# A minibinder interface with a Ruoffia GIY-YIG nuclease family protein

The target is a GIY-YIG nuclease family protein from Ruoffia.

Target sequence: MDKKSRKQLINEYKNRKPEMGIISIKNNSTKERFLDISKSIQADLNSHRFKLKANWHPNHRIQVIWNEHSEADFEFSVIKELEYEDSTVDYTEKLEAILMECLEADHYASRLNKE

Starting binder sequence: SEEEEFAELDRQIEELMKQLEELAREIKAVGMNPEIAVRLYDEALAINQELHFDPTREVLRRAQREFRRLKREFRRLDREFRRRGGKRSPAARR

Co-folded model of the target and the binder:
């Protein structure tokens, strides 16, 4: 049984560079697309899928259509990636600008995280 | 070293999140409300992300304290779930 060495774990942590961008959860039957910024795409997509499966997602609309449709009707994807060099920089403003462009381009799109 | 503490805490938080996800699935499967497990998952995720994007000694120490609290709450939730029998009503078992 191979377990990652302590040194390997430290190196992986130091070299982490999560993908940033705009995540999309779309129902292909209703054409509704739910968008959000993400500074850690895979983690955020996993979190949304988990909450939908648990029937406890904070966005009521997406939870309703999740419960009314097959999971296979949903497409989890990244529609825009943000390339970055310095992970300590706050990219929220850039990500929000990209999100706004995506929302303007798709009549069926709405914010996943409503304030 | 601090690098070692960051990597170990990151690993521990990710494992706790996996355990919370599994517990939430079990709670839902018997027809019970997984709200607490989902809330603890969200808190763990938030701490882990803060640790990643603001890796200071202050954040590390706060994240270590929060991880210990979340782990205690996970264990309490798990005990309470199993104490209640961890069973759904016959109607919920269809």
């Amino acid at each position: 049984m191979d377990k990652k060495s302590r040194k390997q774990l430290i190196n992986e942590y130091k070299n982490r560079k999560p993908e940033m961008g705009i995540i999309s959860i779309k129902n292909n039957s209703t054409k509704e697309r739910f968008l959000d910024i993400s500074k850690s795409i895979q983690a955020d997509l996993n979190s949304h899928r988990f909450k939908l499966k648990a029937n406890w997602h904070p966005n009521h609309r997406i939870q309703v259509i999740w419960n009314e449709h097959s999971e296979a009707d949903f497409e989890f994807s990244v529609i825009k990636e943000l390339e970055y060099e310095d992970s300590t920089v706050d990219y929220t403003e850039k990500l929000e600008a990209i999100l706004m462009e995506c929302l303007e381009a798709d009549h069926y799109a709405s914010r996943l995280n409503k304030e | 070293s601090e690098e070692e503490e960051f990597a170990e805490l990151d690993r521990q938080i990710e494992e706790l999140m996996k355990q919370l996800e599994e517990l939430a699935r079990e709670i839902k499967a018997v027809g019970m409300n997984p709200e607490i497990a989902v809330r603890l998952y969200d808190e763990a995720l938030a701490i882990n992300q803060e640790l990643h994007f603001d890796p200071t000694r202050e954040v590390l120490r706060r994240a270590q304290r929060e991880f210990r609290r979340l782990k205690r709450e996970f264990r309490r939730l798990d005990r309470e779930f199993r104490r209640r029998g961890g069973k759904r009503s016959p109607a919920a078992r269809r």

All structures and changes in binding described here come from a computational model that scores predicted interfaces, not from measurement.

## Contacts along the first and second helices

The design E3P+D42S is far less likely to bind than the start, by the model. Binder Glu3, in the first helix, only grazes target Ile10, and proline makes no lasting contact. In the second helix, Asp42 gives up a salt bridge to target Lys51, and the serine instead hydrogen-bonds with target Asn46 and Ser47 in a different binding pose. The lost charge pair is a plausible cause, but the two changes are not separated. The start remains the incumbent.

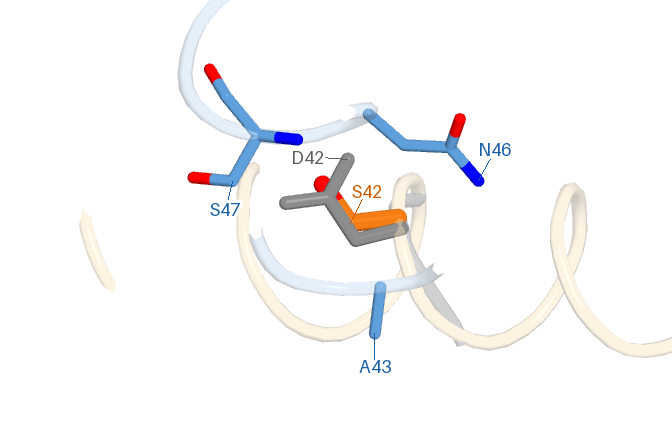
D42S near target Ala43, Asn46 and Ser47, with the old binder laid onto the new pose (old side chain gray, new orange, target residues blue). Only one of the repeated predictions is pictured each time, with dashes for its possible hydrogen bonds; the discussion ignores those that don't recur across predictions.

E14R gives no clear predicted gain or loss and is not kept. Binder Glu14, in the first helix, hardly reaches target Arg16. Arginine brings a like charge close to that residue, yet any repulsion appears minor, perhaps because both long side chains can move.

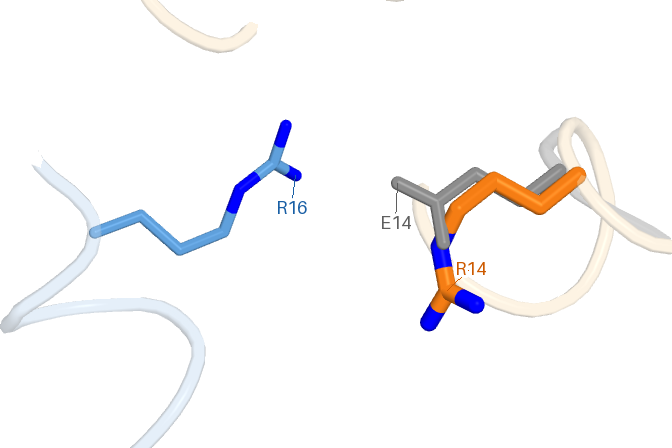
E14R beside target Arg16.

With K28M, the design is expected to be a weaker binder, so Lys28 stays. Late in the first helix, lysine and methionine both lie against target Lys53 and Ala54, and binder Asn33 even gains a hydrogen bond to target Trp56. These contacts do not explain the loss.

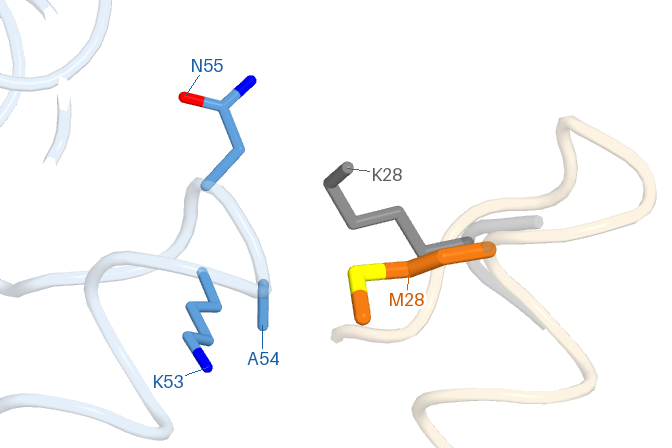
K28M with target Lys53, Ala54 and Asn55.

V38G+H52D is a large predicted loss and is discarded. In the incumbent's second helix, Val38 nestles among target Phe50, Lys51 and Trp56, while His52 rests on target Pro18. The model cannot place the new design reliably. Glycine removes a nonpolar side chain and tends to loosen helices, and aspartate replaces a ring with a negative charge, so either could be responsible.

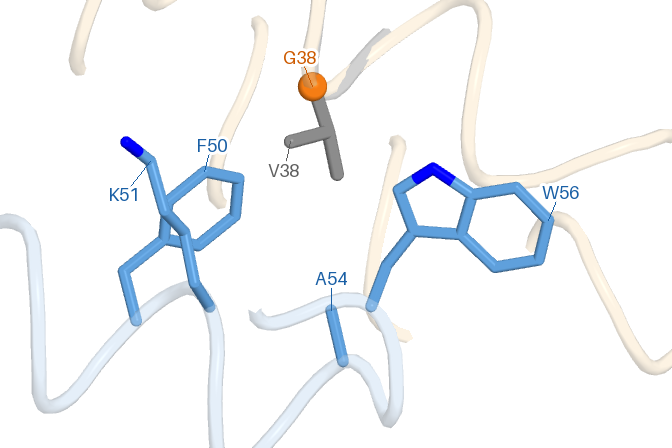
V38G laid onto the earlier design's pose, with target Phe50, Lys51, Ala54 and Trp56.

V38Q+Y41F is also far inferior by the score, leaving the incumbent in place. No dependable binding arrangement emerges. Glutamine would put a longer, polar side chain into the largely nonpolar site of binder Val38, while phenylalanine removes the hydroxyl from binder Tyr41, which lies against target Ser47 and Phe50. The first seems the harsher change, though neither is tested alone.

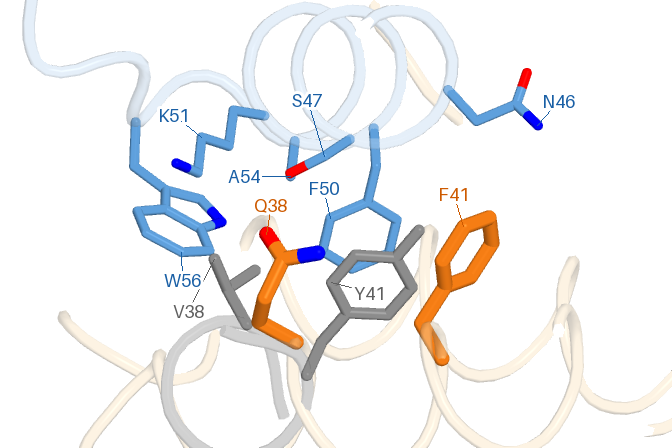
V38Q+Y41F with target Ser47, Phe50, Lys51 and Trp56.

The model makes D10S+F53A much less likely to bind, and it is not adopted. Binder Asp10 leans on target Tyr13, whereas serine only brushes Tyr13 and Arg16. In the second helix, Phe53 spans target Pro18, Met20, Lys39 and Ser87, but alanine merely skims target Ser87 and Thr88. A new salt bridge between binder Glu14 and target Arg16 does not compensate. Losing the ring's broad contact probably matters, although Asp10 may share the cost.

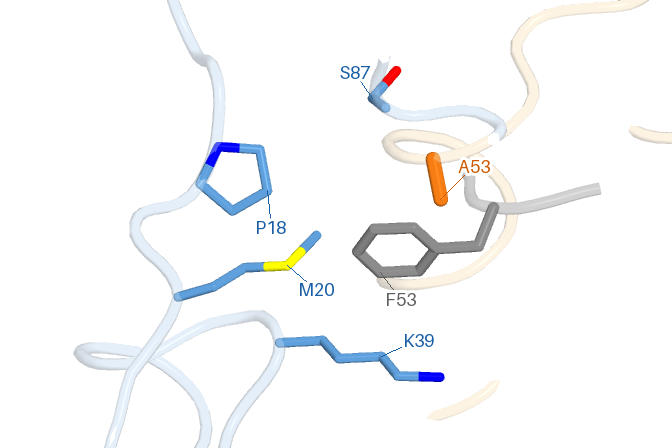
F53A with target Pro18, Met20, Lys39 and Ser87.

## Around target Phe50

E21L produces a large predicted loss and is dropped. Binder Glu21, in the first helix, lies against target Phe50. Leucine might seem a natural partner for an aromatic ring, but the model finds no convincing placement for this design.

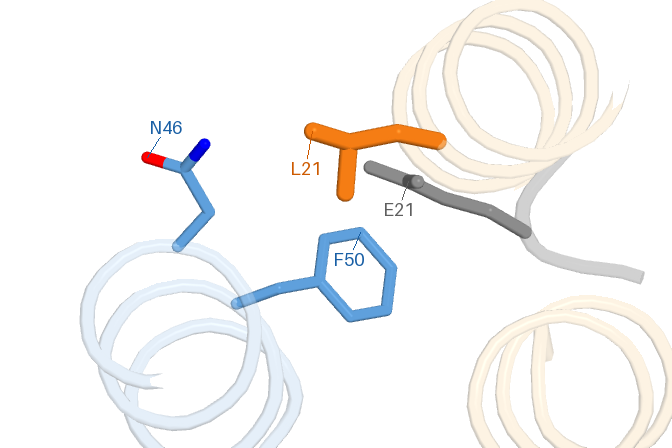
E21L near target Asn46 and Phe50.

E21R is likewise inferior to the incumbent by the score, though less severely. Arginine retains the contact with target Phe50, so touching the ring is not sufficient. Both results may reflect a preference for glutamate's charge or shape, but the contacts do not settle this, and Glu21 stays.

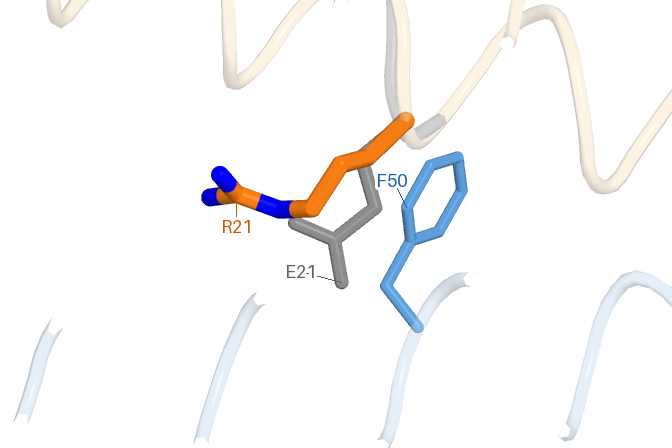
E21R against target Phe50.

For Y41G, the model sees about the same likelihood of binding, and the incumbent stands. Glycine gives up the tyrosine's contact with target Ser47 and scarcely meets Phe50. The binder shifts: its Glu21 and Ala24 leave Phe50, and its Asp10 leaves target Tyr13. In exchange, binder Glu21 meets target Lys53, while binder Arg25 hydrogen-bonds to the Lys53 backbone and touches target Ala54. The new contacts may offset those lost.

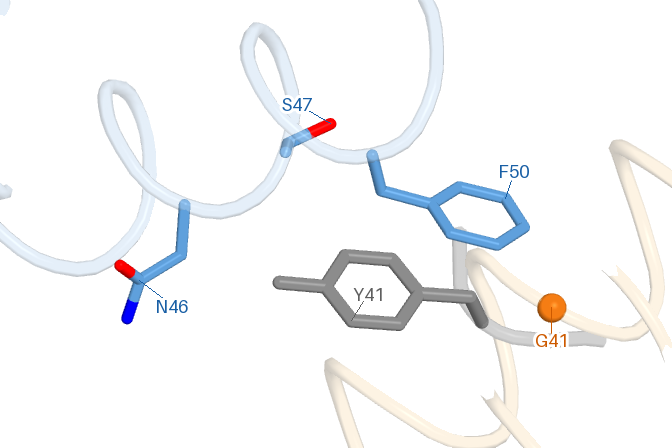
Y41G with target Asn46, Ser47 and Phe50.

## The first helix and the interface margins

E8I+N48Q is expected to be a stronger binder and becomes the incumbent. Neither position 8 in the binder's first helix nor position 48 in its second makes sustained contact with the target, before or after. Direct contacts therefore do not explain the gain. An effect on helix stability or positioning is possible, and neither change can be credited alone.

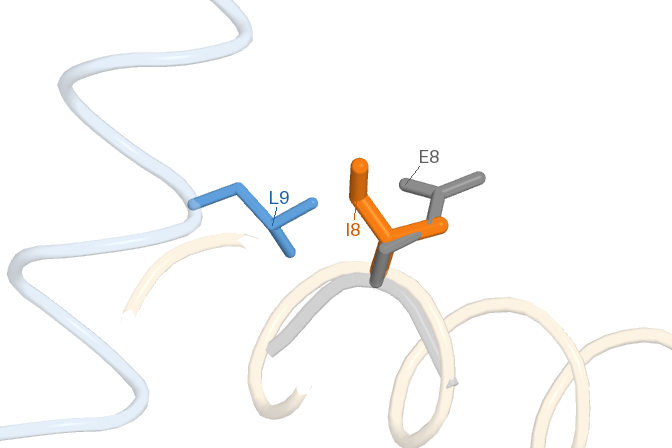
E8I with target Leu9.

Adding E4I leaves the design level with the new incumbent by the score, so it is not retained. Binder Glu4 touches target Arg6 and Ile10 and forms a salt bridge with Arg6. Isoleucine touches both and adds target Leu9, apparently trading the charge pair for nonpolar contact of similar value.

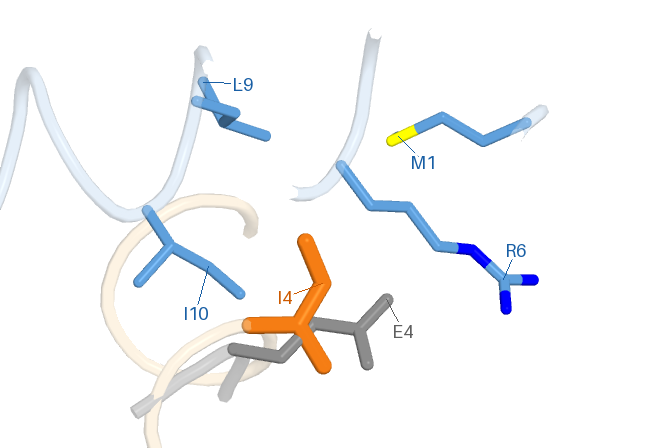
E4I among target Met1, Arg6, Leu9 and Ile10.

F6L is neutral in the prediction, and Phe6 stays. Both binder side chains rest against target Tyr13, suggesting that this contact does not require a second aromatic ring.

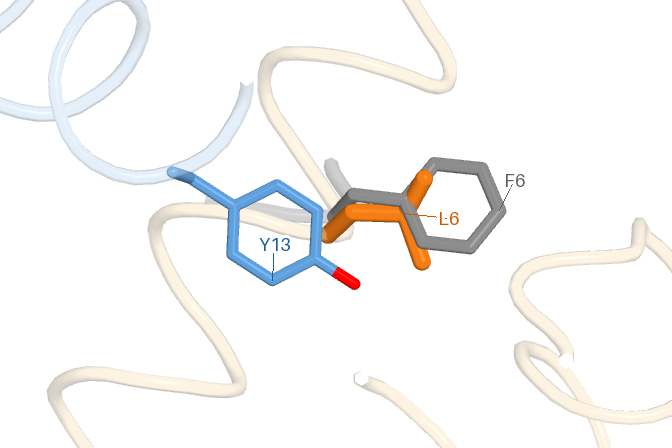
F6L against target Tyr13.

## The second helix and its neighbors

E21Q+Y41W is expected to be a far weaker binder and is set aside. Both original binder residues contact target Phe50, with Tyr41 also meeting Ser47, and the changed design has no reliable placement. Glutamine removes the charge at position 21, where other replacements also lose ground, while tryptophan may crowd position 41. Their separate effects are unknown.

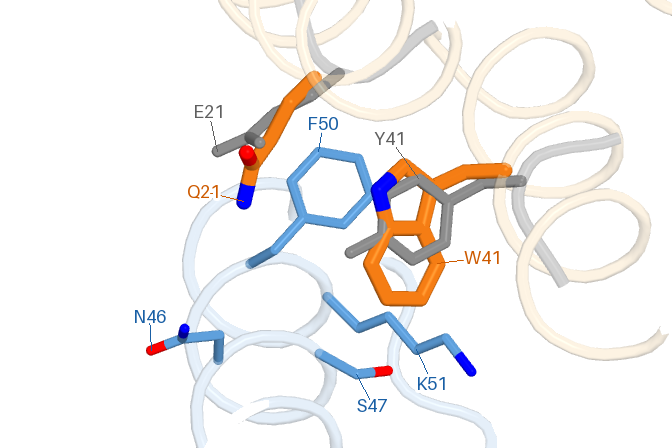
E21Q+Y41W with target Asn46, Ser47, Phe50 and Lys51.

H52F brings a predicted gain, and the design takes over as incumbent. At this stage binder His52 touches target Arg16 and makes a backbone hydrogen bond with it. Phenylalanine lacks that bond but contacts target Tyr13, Arg16 and Pro18 together. Binder Pro55 also reaches target Thr88, while binder Lys28 loses target Asn55 and binder Leu51 loses a backbone hydrogen bond to Tyr13. The larger, nonpolar ring probably suits a surface formed by tyrosine, proline and the hydrocarbon part of arginine.

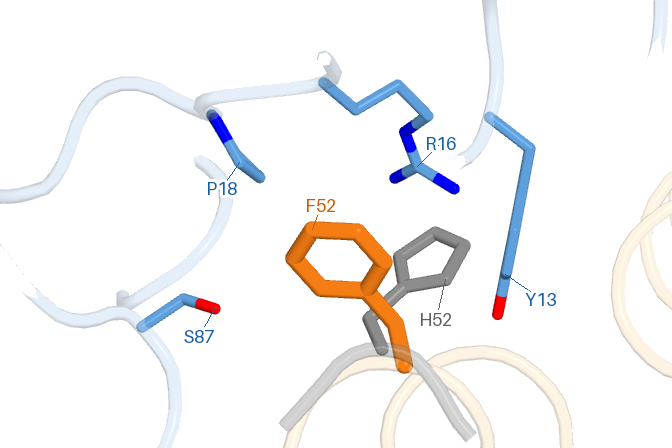
H52F with target Tyr13, Arg16, Pro18 and Ser87.

## The faces around target Tyr13 and Lys51

E3W+F6Y is neither superior nor inferior by the score and is not carried forward. In the incumbent, binder Glu3 touches target Ile10 and forms a salt bridge with target Lys14. Tryptophan instead lies against Tyr13 and Lys14, while tyrosine at binder position 6 preserves the Tyr13 contact. Aromatic contact may substitute for the charge pair, although opposing effects of the two changes cannot be excluded.

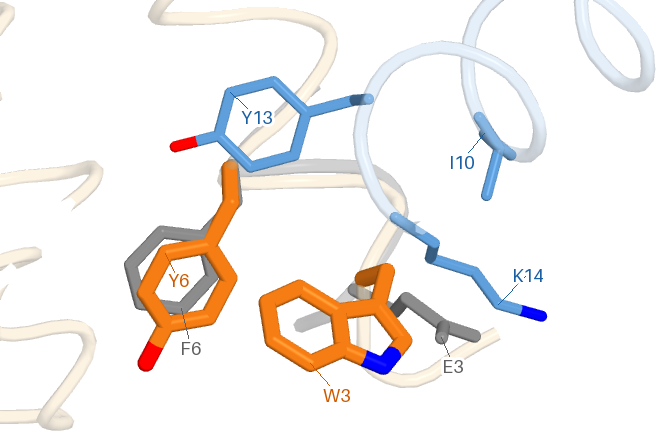
E3W+F6Y with target Ile10, Tyr13 and Lys14.

D42A makes binding far less likely, by the model, so Asp42 stays. Alanine cannot form the salt bridge to target Lys51 and only just reaches that residue. Binder Arg11 also loses contact with target Met1. This single change supports the inference, left open by E3P+D42S, that the charge pair with Lys51 is important.

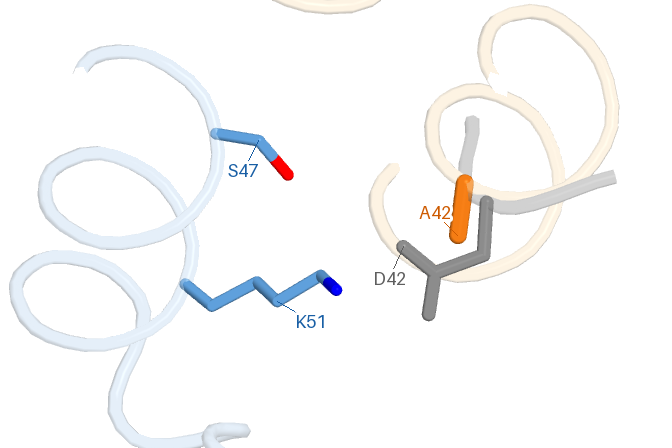
D42A with target Ser47 and Lys51.

A7M leaves predicted binding essentially unchanged and is not kept. Alanine and methionine at this first-helix position both contact target Leu9, Ile10 and Tyr13, while binder Arg11 parts from target Met1. The site appears to accommodate a longer side chain without rewarding it.

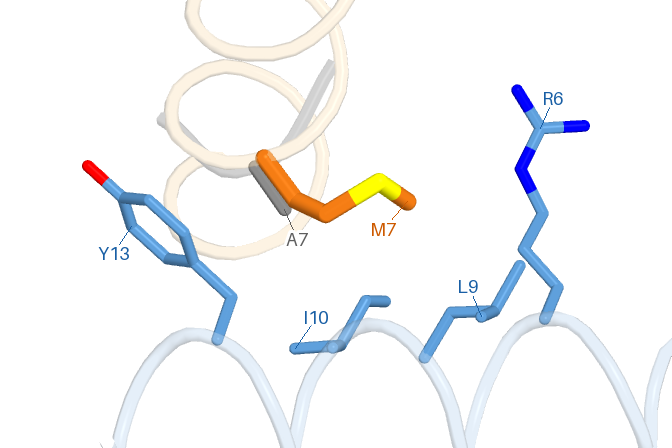
A7M with target Arg6, Leu9, Ile10 and Tyr13.

## What the target favors

The best design carries E8I+N48Q+H52F. It is far superior to the start by the score, and its interface is predicted with confidence.

Final binder sequence: SEEEEFAILDRQIEELMKQLEELAREIKAVGMNPEIAVRLYDEALAIQQELFFDPTREVLRRAQREFRRLKREFRRLDREFRRRGGKRSPAARR

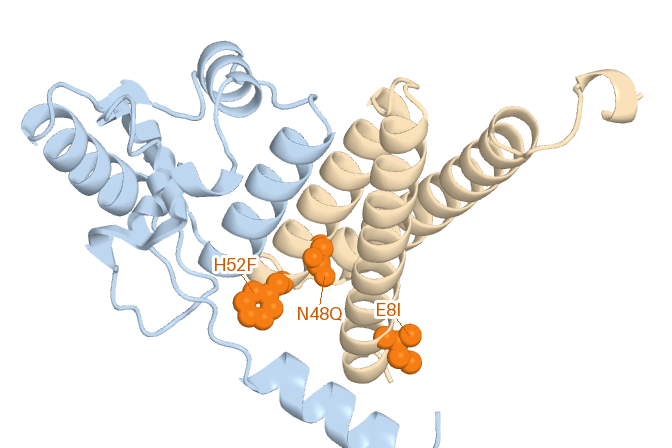
The final complex, with the target pale blue, the binder pale orange and side chains that differ from the start as orange spheres.

The predictions favor an acidic residue at binder position 42, paired with target Lys51, and phenylalanine at position 52, across target Tyr13, Arg16 and Pro18. They also favor keeping Glu21 against target Phe50 and Lys28 beside target Lys53 and Ala54, for reasons the contacts leave unclear. Ile8 and Gln48 help as a pair without steady target contact.

Nonpolar binder residues appear suited to two further sites: Val38 among target Phe50, Lys51 and Trp56, and Phe53 across target Pro18, Met20, Lys39 and Ser87. That evidence comes only from paired changes, as does the case for keeping Asp10. Binder positions 3, 4, 6, 7 and 14 accept some variation without predicted benefit, and position 41 tolerates glycine with a shifted pose.

The predictions argue against removing the charge at position 42, placing leucine or arginine at 21, or placing methionine at 28. They also counsel caution in shrinking Phe53 or making position 38 polar or glycine. Added nonpolar surface is not a general remedy: its clearest predicted benefit is at position 52, where one ring meets several target side chains.